The starting design was a 117-residue nanobody against a YhbY family RNA-binding protein from Verrucomicrobiae. Every structure and binding outcome described here was computed, not measured.

Target sequence: MNGAALGGTELRRLKSLGQHLRPVVFVGKEGLTDAVVATAVQALADHELIKVKLEAWKDRKKELAAQLSERTGSQVVQRVGHVVVLYRGNPDPAKRKLSRTQGGEGRADGAGELSGDRSG

Starting nanobody, numbered sequentially along the chain: QVQLQESGGGLVQPGGSLRLSCAASGSTLSTYLVGWYRQAPGKQRELVAAILSSGYPVYADSVKGRFTISRDNAKNTVYLQMNSLKPEDTAVYYCTAGRAERGVWYWGQGTQVTVSS

In silico complex, binder last:
Amino acid sequence: MNGAALGGTELRRLKSLGQHLRPVVFVGKEGLTDAVVATAVQALADHELIKVKLEAWKDRKKELAAQLSERTGSQVVQRVGHVVVLYRGNPDPAKRKLSRTQGGEGRADGAGELSGDRSG
Amino acid sequence: QVQLQESGGGLVQPGGSLRLSCAASGSTLSTYLVGWYRQAPGKQRELVAAILSSGYPVYADSVKGRFTISRDNAKNTVYLQMNSLKPEDTAVYYCTAGRAERGVWYWGQGTQVTVSS
């Protein structure tokens, strides 16, 4: 069963890839509702690496990041500004795209150009 | 460490029903995100359904209205009720359970579902 933690090299790669992501999940005034968390679960399943933007509750970013991580079964890769980057690798280790990326050309397809497709 | 055991797969006619079970040992599932993924031969694995620790469900568009995920915390078990089955639902179905710490999740060995006429 594969649920291995990210190594330092893997984490650095994910941070680099995450810099170029556009947010696909937005946390508004109602906070981390079940619907918002469900959207993140689907986005992680689709993309493995996603960016979540806090449009409200910005003074609670550390707490919200911890709750997002717990409720979506993902790891926090980075918290910067008003965004949180989350990672959940494919449950099948042979299908994990991002753990095999070298020099950025392995491509994380998570949330690149997602205009108009925010519901998943 | 959580161990997951799927059951309930099998051969069924189009339009039929099956109920998959995912029973856990080693820890309780009540605080986990539990999901079902499926993989057909030659296809990428896809999320079918998940249930948040709160009990809130998530469904792929392809199964909405036909599949229902539920949890029974007393039995430490999550169910996937699959109704109105179609040949395209044929796949190996995997149960997964995830929790925050370090992105750790668990998954079972899978159970085959075959919808054939």
């Amino acid at each position: 069963m594969n649920g291995a933690a990210l190594g330092g090299t893997e984490l650095r790669r994910l941070k680099s890839l995450g810099q170029h992501l556009r947010p696909v999940v937005f946390v508004g005034k109602e906070g981390l509702t079940d619907a918002v968390v469900a959207t993140a679960v689907q986005a992680l399943a689709d993309h493995e690496l996603i960016k979540v933007k806090l449009e409200a509750w910005k003074d609670r970013k550390k707490e919200l990041a911890a709750q997002l991580s717990e409720r979506t079964g993902s790891q926090v890769v980075q918290r910067v500004g008003h965004v949180v980057v989350l990672y959940r690798g494919n449950p099948d280790p042979a299908k994990r795209k991002l753990s095999r990326t070298q020099g950025g050309e392995g491509r994380a397809d998570g949330a690149g150009e997602l205009s108009g497709d925010r519901s998943g | 460490q959580v161990q997951l055991q799927e059951s309930g797969g099998g051969l069924v006619q189009p339009g039929g029903s099956l109920r998959l079970s995912c029973a856990a040992s080693g820890s309780t599932l009540s605080t986990y995100l539990v999901g079902w993924y499926r993989q057909a031969p030659g296809k990428q694995r896809e999320l079918v359904a998940a249930i948040l620790s709160s009990g809130y469900p998530v469904y792929a568009d392809s199964v909405k209205g036909r599949f229902t995920i539920s949890r029974d915390n007393a039995k430490n078990t999550v169910y996937l009720q699959m109704n109105s089955l179609k040949p395209e639902d044929t796949a190996v179905y995997y149960c997964t359970a995830g929790r925050a710490e370090r992105g750790v999740w668990y998954w079972g060995q899978g159970t085959q579902v075959t919808v054939s006429s």

The nanobody's CDR2 lay along a target helix: Leu52, Tyr56 and Val58 covered target Asp34, Ala35, Val37 and Ala38, and Ser54 hydrogen-bonded to target Asp34. In CDR1, Leu33 bridged target Val41 and Thr72. Framework Tyr37, Arg45 and Leu47 met target Pro91, Asn90 and Ala45, respectively. In CDR3, Ala100 rested on target Ser69 and Glu70, Trp105 on target Pro91, and Tyr106 on target Met1. Each trial made substitutions in the best nanobody so far, called the reference.

## Trial 1

Y56H, R102T and G103N together were predicted to be strongly deleterious. No reliable binding mode emerged. Binder Arg102 and Gly103 had only grazed the target, whereas Tyr56 had covered target Asp34, Ala35 and Ala38, so the smaller, more polar histidine was a plausible cause.

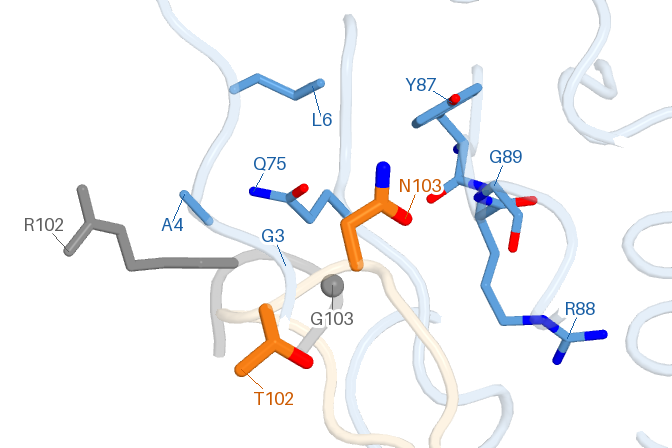
G103N and R102T near target Gly3, Ala4 and Gln75, with old side chains gray, new ones orange and target residues blue. Dashes in these pictures mark polar contacts in a single prediction; only those that persist from model to model count as bonds in the text.

## Trial 2

Pairing Y56F with G103R was predicted to be strongly deleterious. The nanobody could not be placed with confidence. Phenylalanine kept the ring but lacked the hydroxyl, while arginine added bulk and charge where glycine had approached target Gly3 and Gln75. Either could have been responsible.

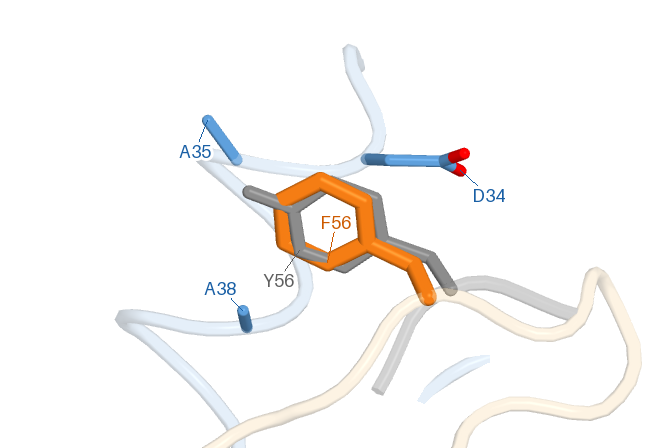
Y56F beside target Asp34, Ala35 and Ala38.

## Trial 3

For L33M, Y56K and Y106F, the predicted effect was strongly deleterious. All three original side chains had contacted the target, and the variant had no dependable pose. Flexible methionine may have fitted target Val41 and Thr72 less well, and lysine offered no flat face to the helix alanines.

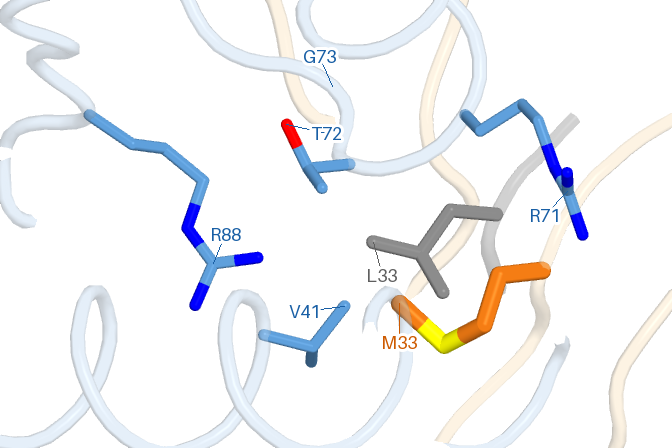
L33M near target Val41 and Thr72.

## Trial 4

R102Y, G103P, V104N and W105Y were jointly predicted to be beneficial, and the variant became the reference. Binder Tyr105 kept tryptophan's contact with target Pro91 and added packing and a hydrogen bond to target Arg88. Binder Asn104 settled against target Met1, while positions 102 and 103 remained peripheral. A ring with a polar tip seemed suited to the proline and arginine, although W105Y was not tested alone.

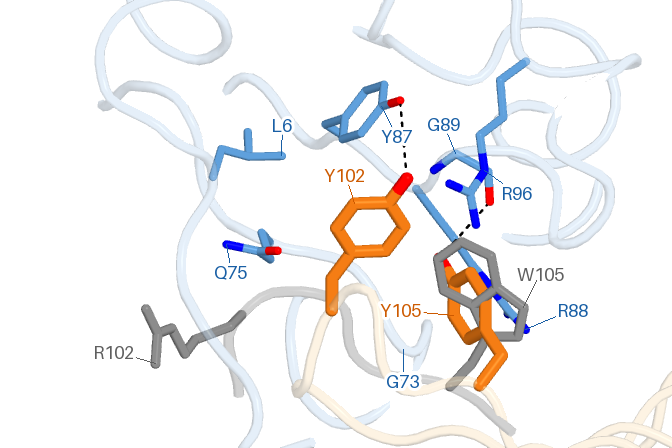
W105Y and R102Y with target Gln75, Tyr87 and Arg88.

## Trial 5

The combination of L52V and G98R was predicted to be highly deleterious. No credible complex was obtained. The shorter valine may have withdrawn from target Asp34 and Val37, and arginine may have lacked room where glycine had skimmed target Gly73.

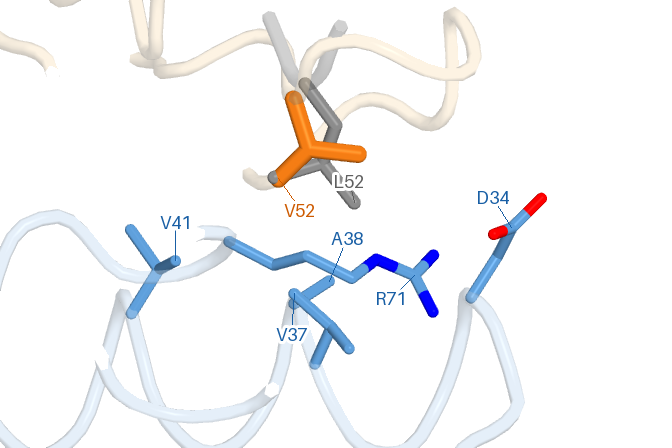
L52V facing target Asp34, Val37 and Ala38.

## Trial 6

E101G with Y102W was predicted to be beneficial, and both were carried forward. Binder Glu101 had made no lasting contact, but Gly101 formed a backbone-to-backbone hydrogen bond with target Ser74, perhaps because glycine's flexibility let the chains approach. The larger Trp102 lay against target Gly3 and Ala4, which tyrosine had only brushed.

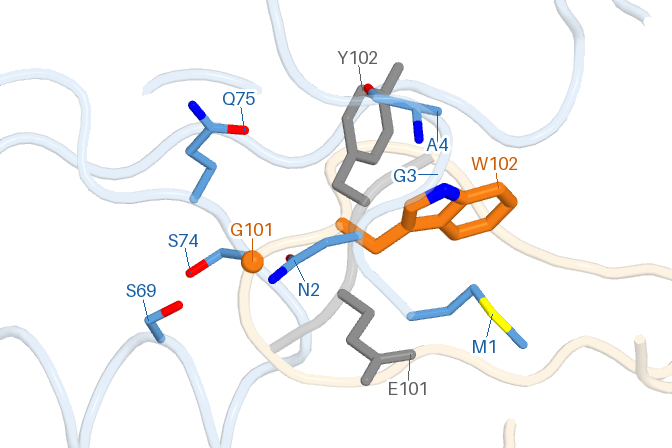
Y102W and E101G near target Gly3, Ala4 and Ser74.

## Trial 7

G101E, W102R and N104P were predicted to be strongly deleterious. The pose became uncertain. The two reversions removed the residues that had engaged target Ser74, Gly3 and Ala4. Binder Asn104 no longer had a steady contact in the reference, but proline there could have distorted the loop.

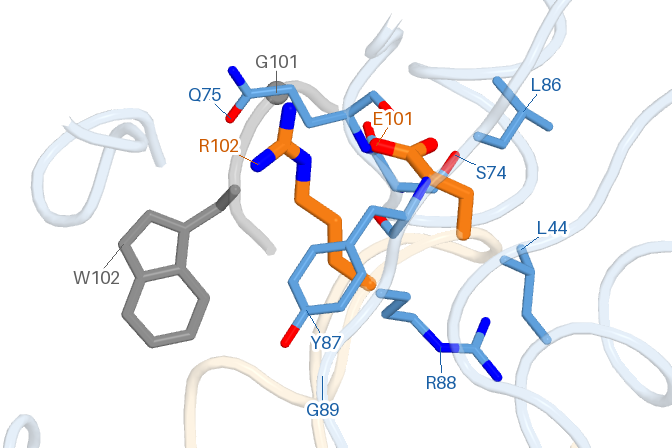
G101E and W102R, laid onto the reference pose, near target Ser74, Gln75 and Tyr87.

## Trial 8

A strongly deleterious effect was predicted for Y32T, V58Y, W102L and Y105I. Binder Ile105 still touched target Arg88 but lost Pro91, and binder Leu102 made only glancing contacts, suggesting that the aliphatic side chains covered less than the rings had. Binder Tyr58 traded target Ala38 for packing and a hydrogen bond with target Gln42, which lost its contact with binder Leu47. Binder position 32 stayed out of steady contact.

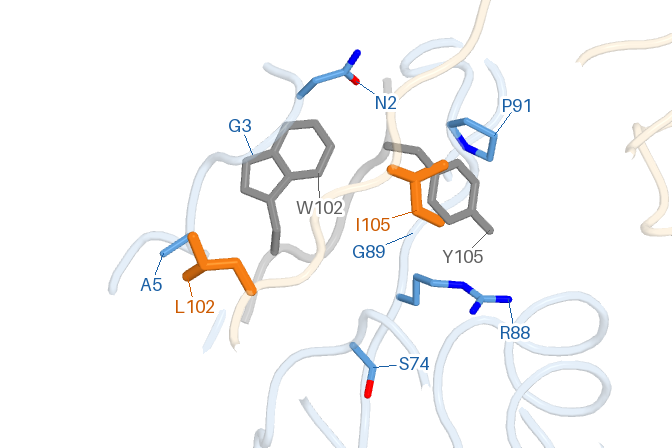
W102L and Y105I with target Gly3, Arg88 and Pro91.

## Trial 9

Together, W102R, P103N, N104E and Y105F were predicted to be deleterious. Binder Arg102 lost tryptophan's packing against target Gly3 and Ala4, Glu104 found no partner, and Phe105 kept the contacts with target Arg88 and Pro91. New hydrogen bonds, from binder Asn103 to target Gln75 and binder Gln44 to target Lys97, apparently did not compensate.

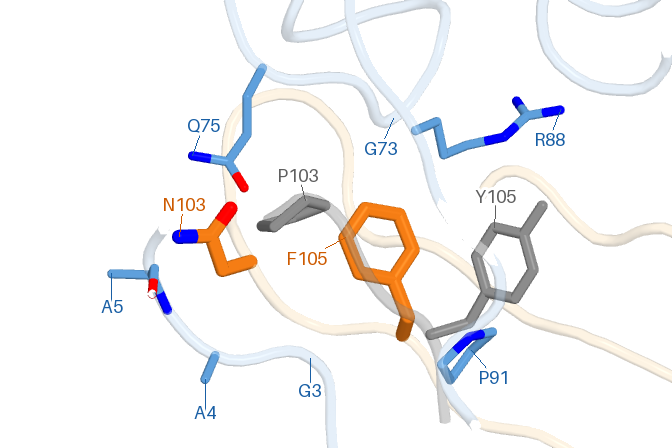
Y105F and P103N near target Ala4, Gln75, Arg88 and Pro91.

## Trial 10

W102R, P103N, N104L and Y105F were predicted to be deleterious. This variant differed from the previous one only in Leu104, which reached target Asn2 and Gly3. Binder Asn103 again bonded to target Gln75 and Phe105 kept its packing, but Arg102 scarcely met the target. The cost therefore probably lay among the three shared substitutions.

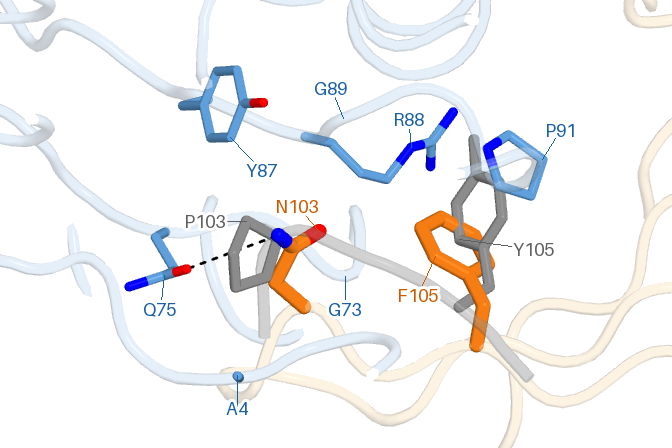
P103N and Y105F beside target Gln75, Arg88 and Pro91.

## Trial 11

The prediction for L33N, G101E, W102R and N104V was strongly deleterious. No well-defined complex resulted. Besides repeating the reversions of trial 7, the variant placed a polar amide where leucine had met target Val41 and Thr72, probably a poor match for that largely nonpolar patch.

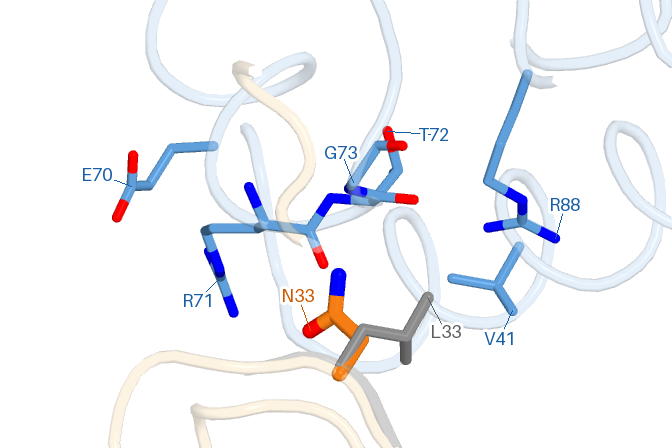
L33N, laid onto the reference pose, near target Val41 and Thr72.

## Trial 12

L52Q, A100Y and G101Q were predicted to be highly deleterious. Without a trustworthy pose, the cause remained open. Glutamine made the contact with target Val37 more polar, tyrosine added bulk beside target Glu70, and losing glycine may have disfavored the backbone bond to target Ser74.

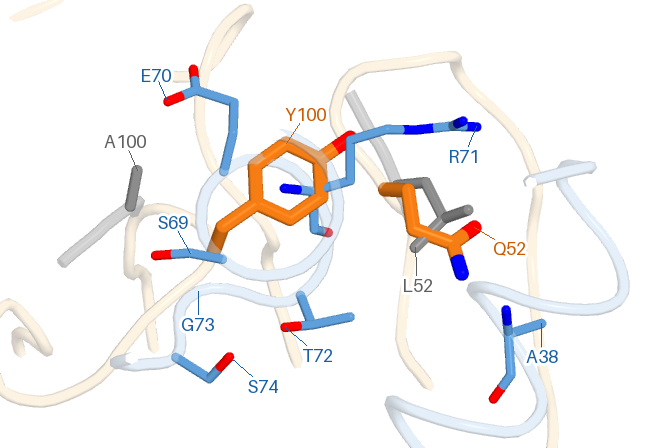
A100Y and L52Q, laid onto the reference pose, with target Ala38, Ser69 and Glu70.

## Trial 13

Combining A50L, Y56A, N104S and Y106M was predicted to be strongly deleterious. The nanobody's placement was unresolved. Binder positions 104 and 106 had lacked stable contacts, so likelier causes were removal of the ring over target Asp34, Ala35 and Ala38, or crowding by leucine near target Val41.

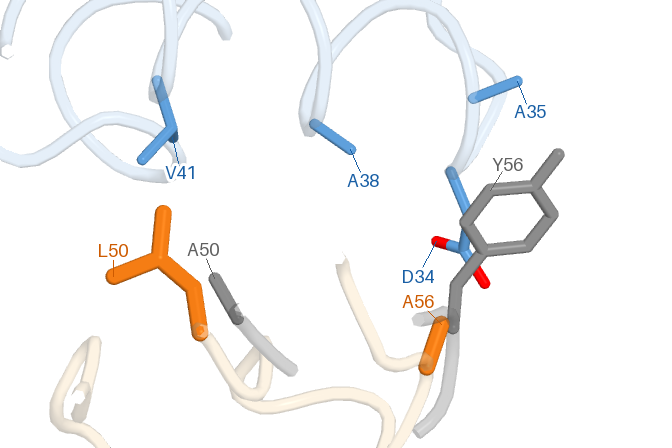
Y56A and A50L along target Asp34, Ala35, Ala38 and Val41.

## Trial 14

A100N, W102Q and P103Q were predicted to be beneficial and entered the reference. Where tryptophan had covered target Gly3 and Ala4, binder Gln102 lay among target Leu6, Tyr87, Gly89 and Arg96. It hydrogen-bonded to the backbone of target Gly89 and, through its own backbone, to target Gln75. A slender side chain with a neutral amide appeared to suit this site, although its contribution was not isolated.

Binder Asn100 added target Ser69 to the Glu70 contact, and Gln103 met target Ala5 instead of Ala4. Elsewhere, binder Gln1 and Tyr106 gained contacts with target Asn2.

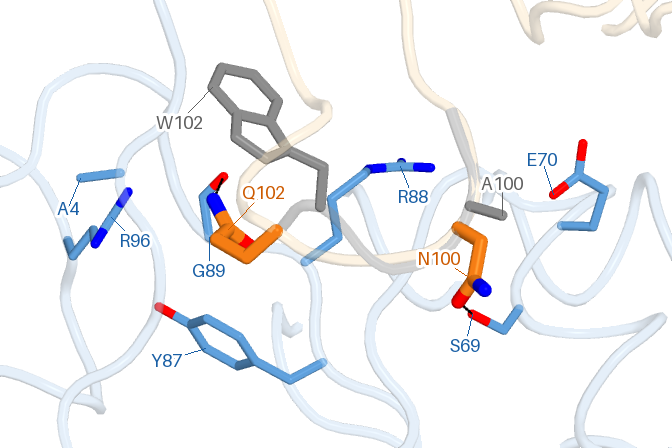
W102Q and A100N among target Ser69, Glu70, Tyr87, Gly89 and Arg96.

## Trial 15

For L52M, R99S, N100E and Y106R, a strongly deleterious effect was predicted. No convincing pose was found. Binder Arg99 and Asn100 had both touched target Glu70, so removing a positive charge and adding a negative one may have caused repulsion. The other substitutions replaced side chains that had met target Asp34, Val37 and Asn2.

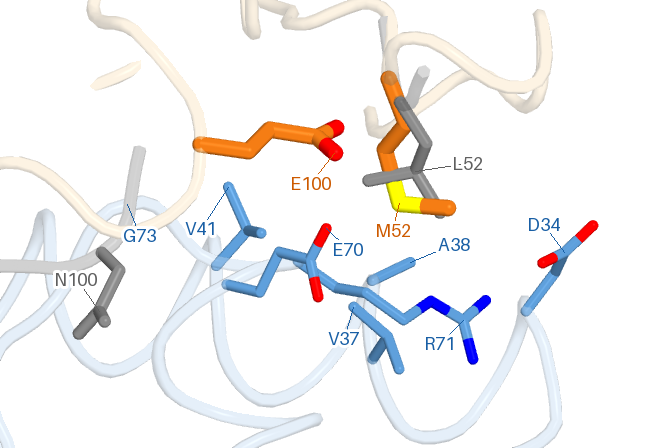
L52M and N100E near target Asp34, Val37 and Glu70.

## Trial 16

V58F, R99Y, Y105P and Y106R were predicted to be highly deleterious. The complex could not be modelled reliably. Binder Tyr105 had covered target Arg88, Gly89 and Pro91 and shared a backbone hydrogen bond with target Gly3. Proline, lacking both an aromatic ring and a backbone NH, was probably a poor replacement. Contacts with target Ala38, Glu70 and Asn2 may also have suffered.

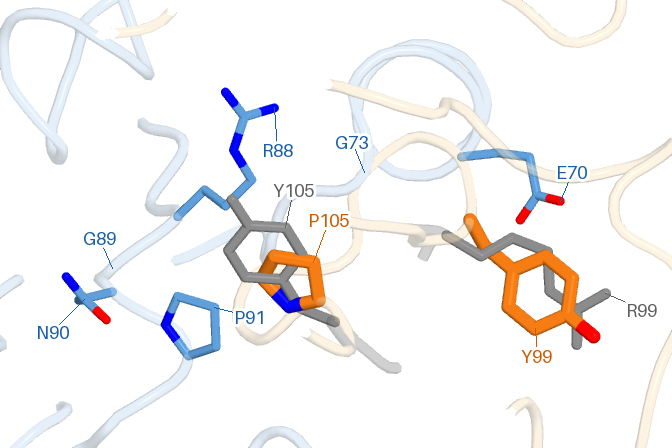
Y105P and R99Y, laid onto the reference pose, with target Glu70, Arg88 and Pro91.

## Final design

The trial 14 variant was the best overall, with a confidently modelled interface and a large predicted improvement over the start. Its net substitutions, all in CDR3, were A100N, E101G, R102Q, G103Q, V104N and W105Y.

Final sequence: QVQLQESGGGLVQPGGSLRLSCAASGSTLSTYLVGWYRQAPGKQRELVAAILSSGYPVYADSVKGRFTISRDNAKNTVYLQMNSLKPEDTAVYYCTAGRNGQQNYYWGQGTQVTVSS

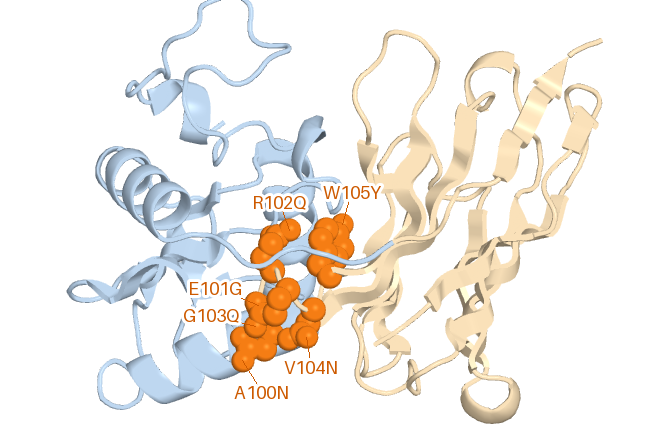
The final complex, with the target pale blue, the binder pale orange and side chains that differ from the start as orange spheres.

Because substitutions always came in groups, preferences at single positions remained inferences. Against the target's helices, the predictions favored keeping nonpolar binder Leu33, Leu47, Leu52 and Val58, aromatic Tyr56, and the Ser54 hydrogen bond to target Asp34. In CDR3 they favored Arg99 and a compact, neutral residue 100 beside target Glu70, Gly101 for backbone pairing with target Ser74, a glutamine at 102 reaching target Gly89, and Tyr105 across target Arg88 and Pro91.

The predictions disfavored variants that replaced binder Leu33, Leu52, Tyr56 or Gly101, enlarged positions 50, 58 or 98, restored Arg102, removed the aromatic ring at 105, or put an acid beside target Glu70. Extra hydrogen bonds did not rescue designs that gave up packing.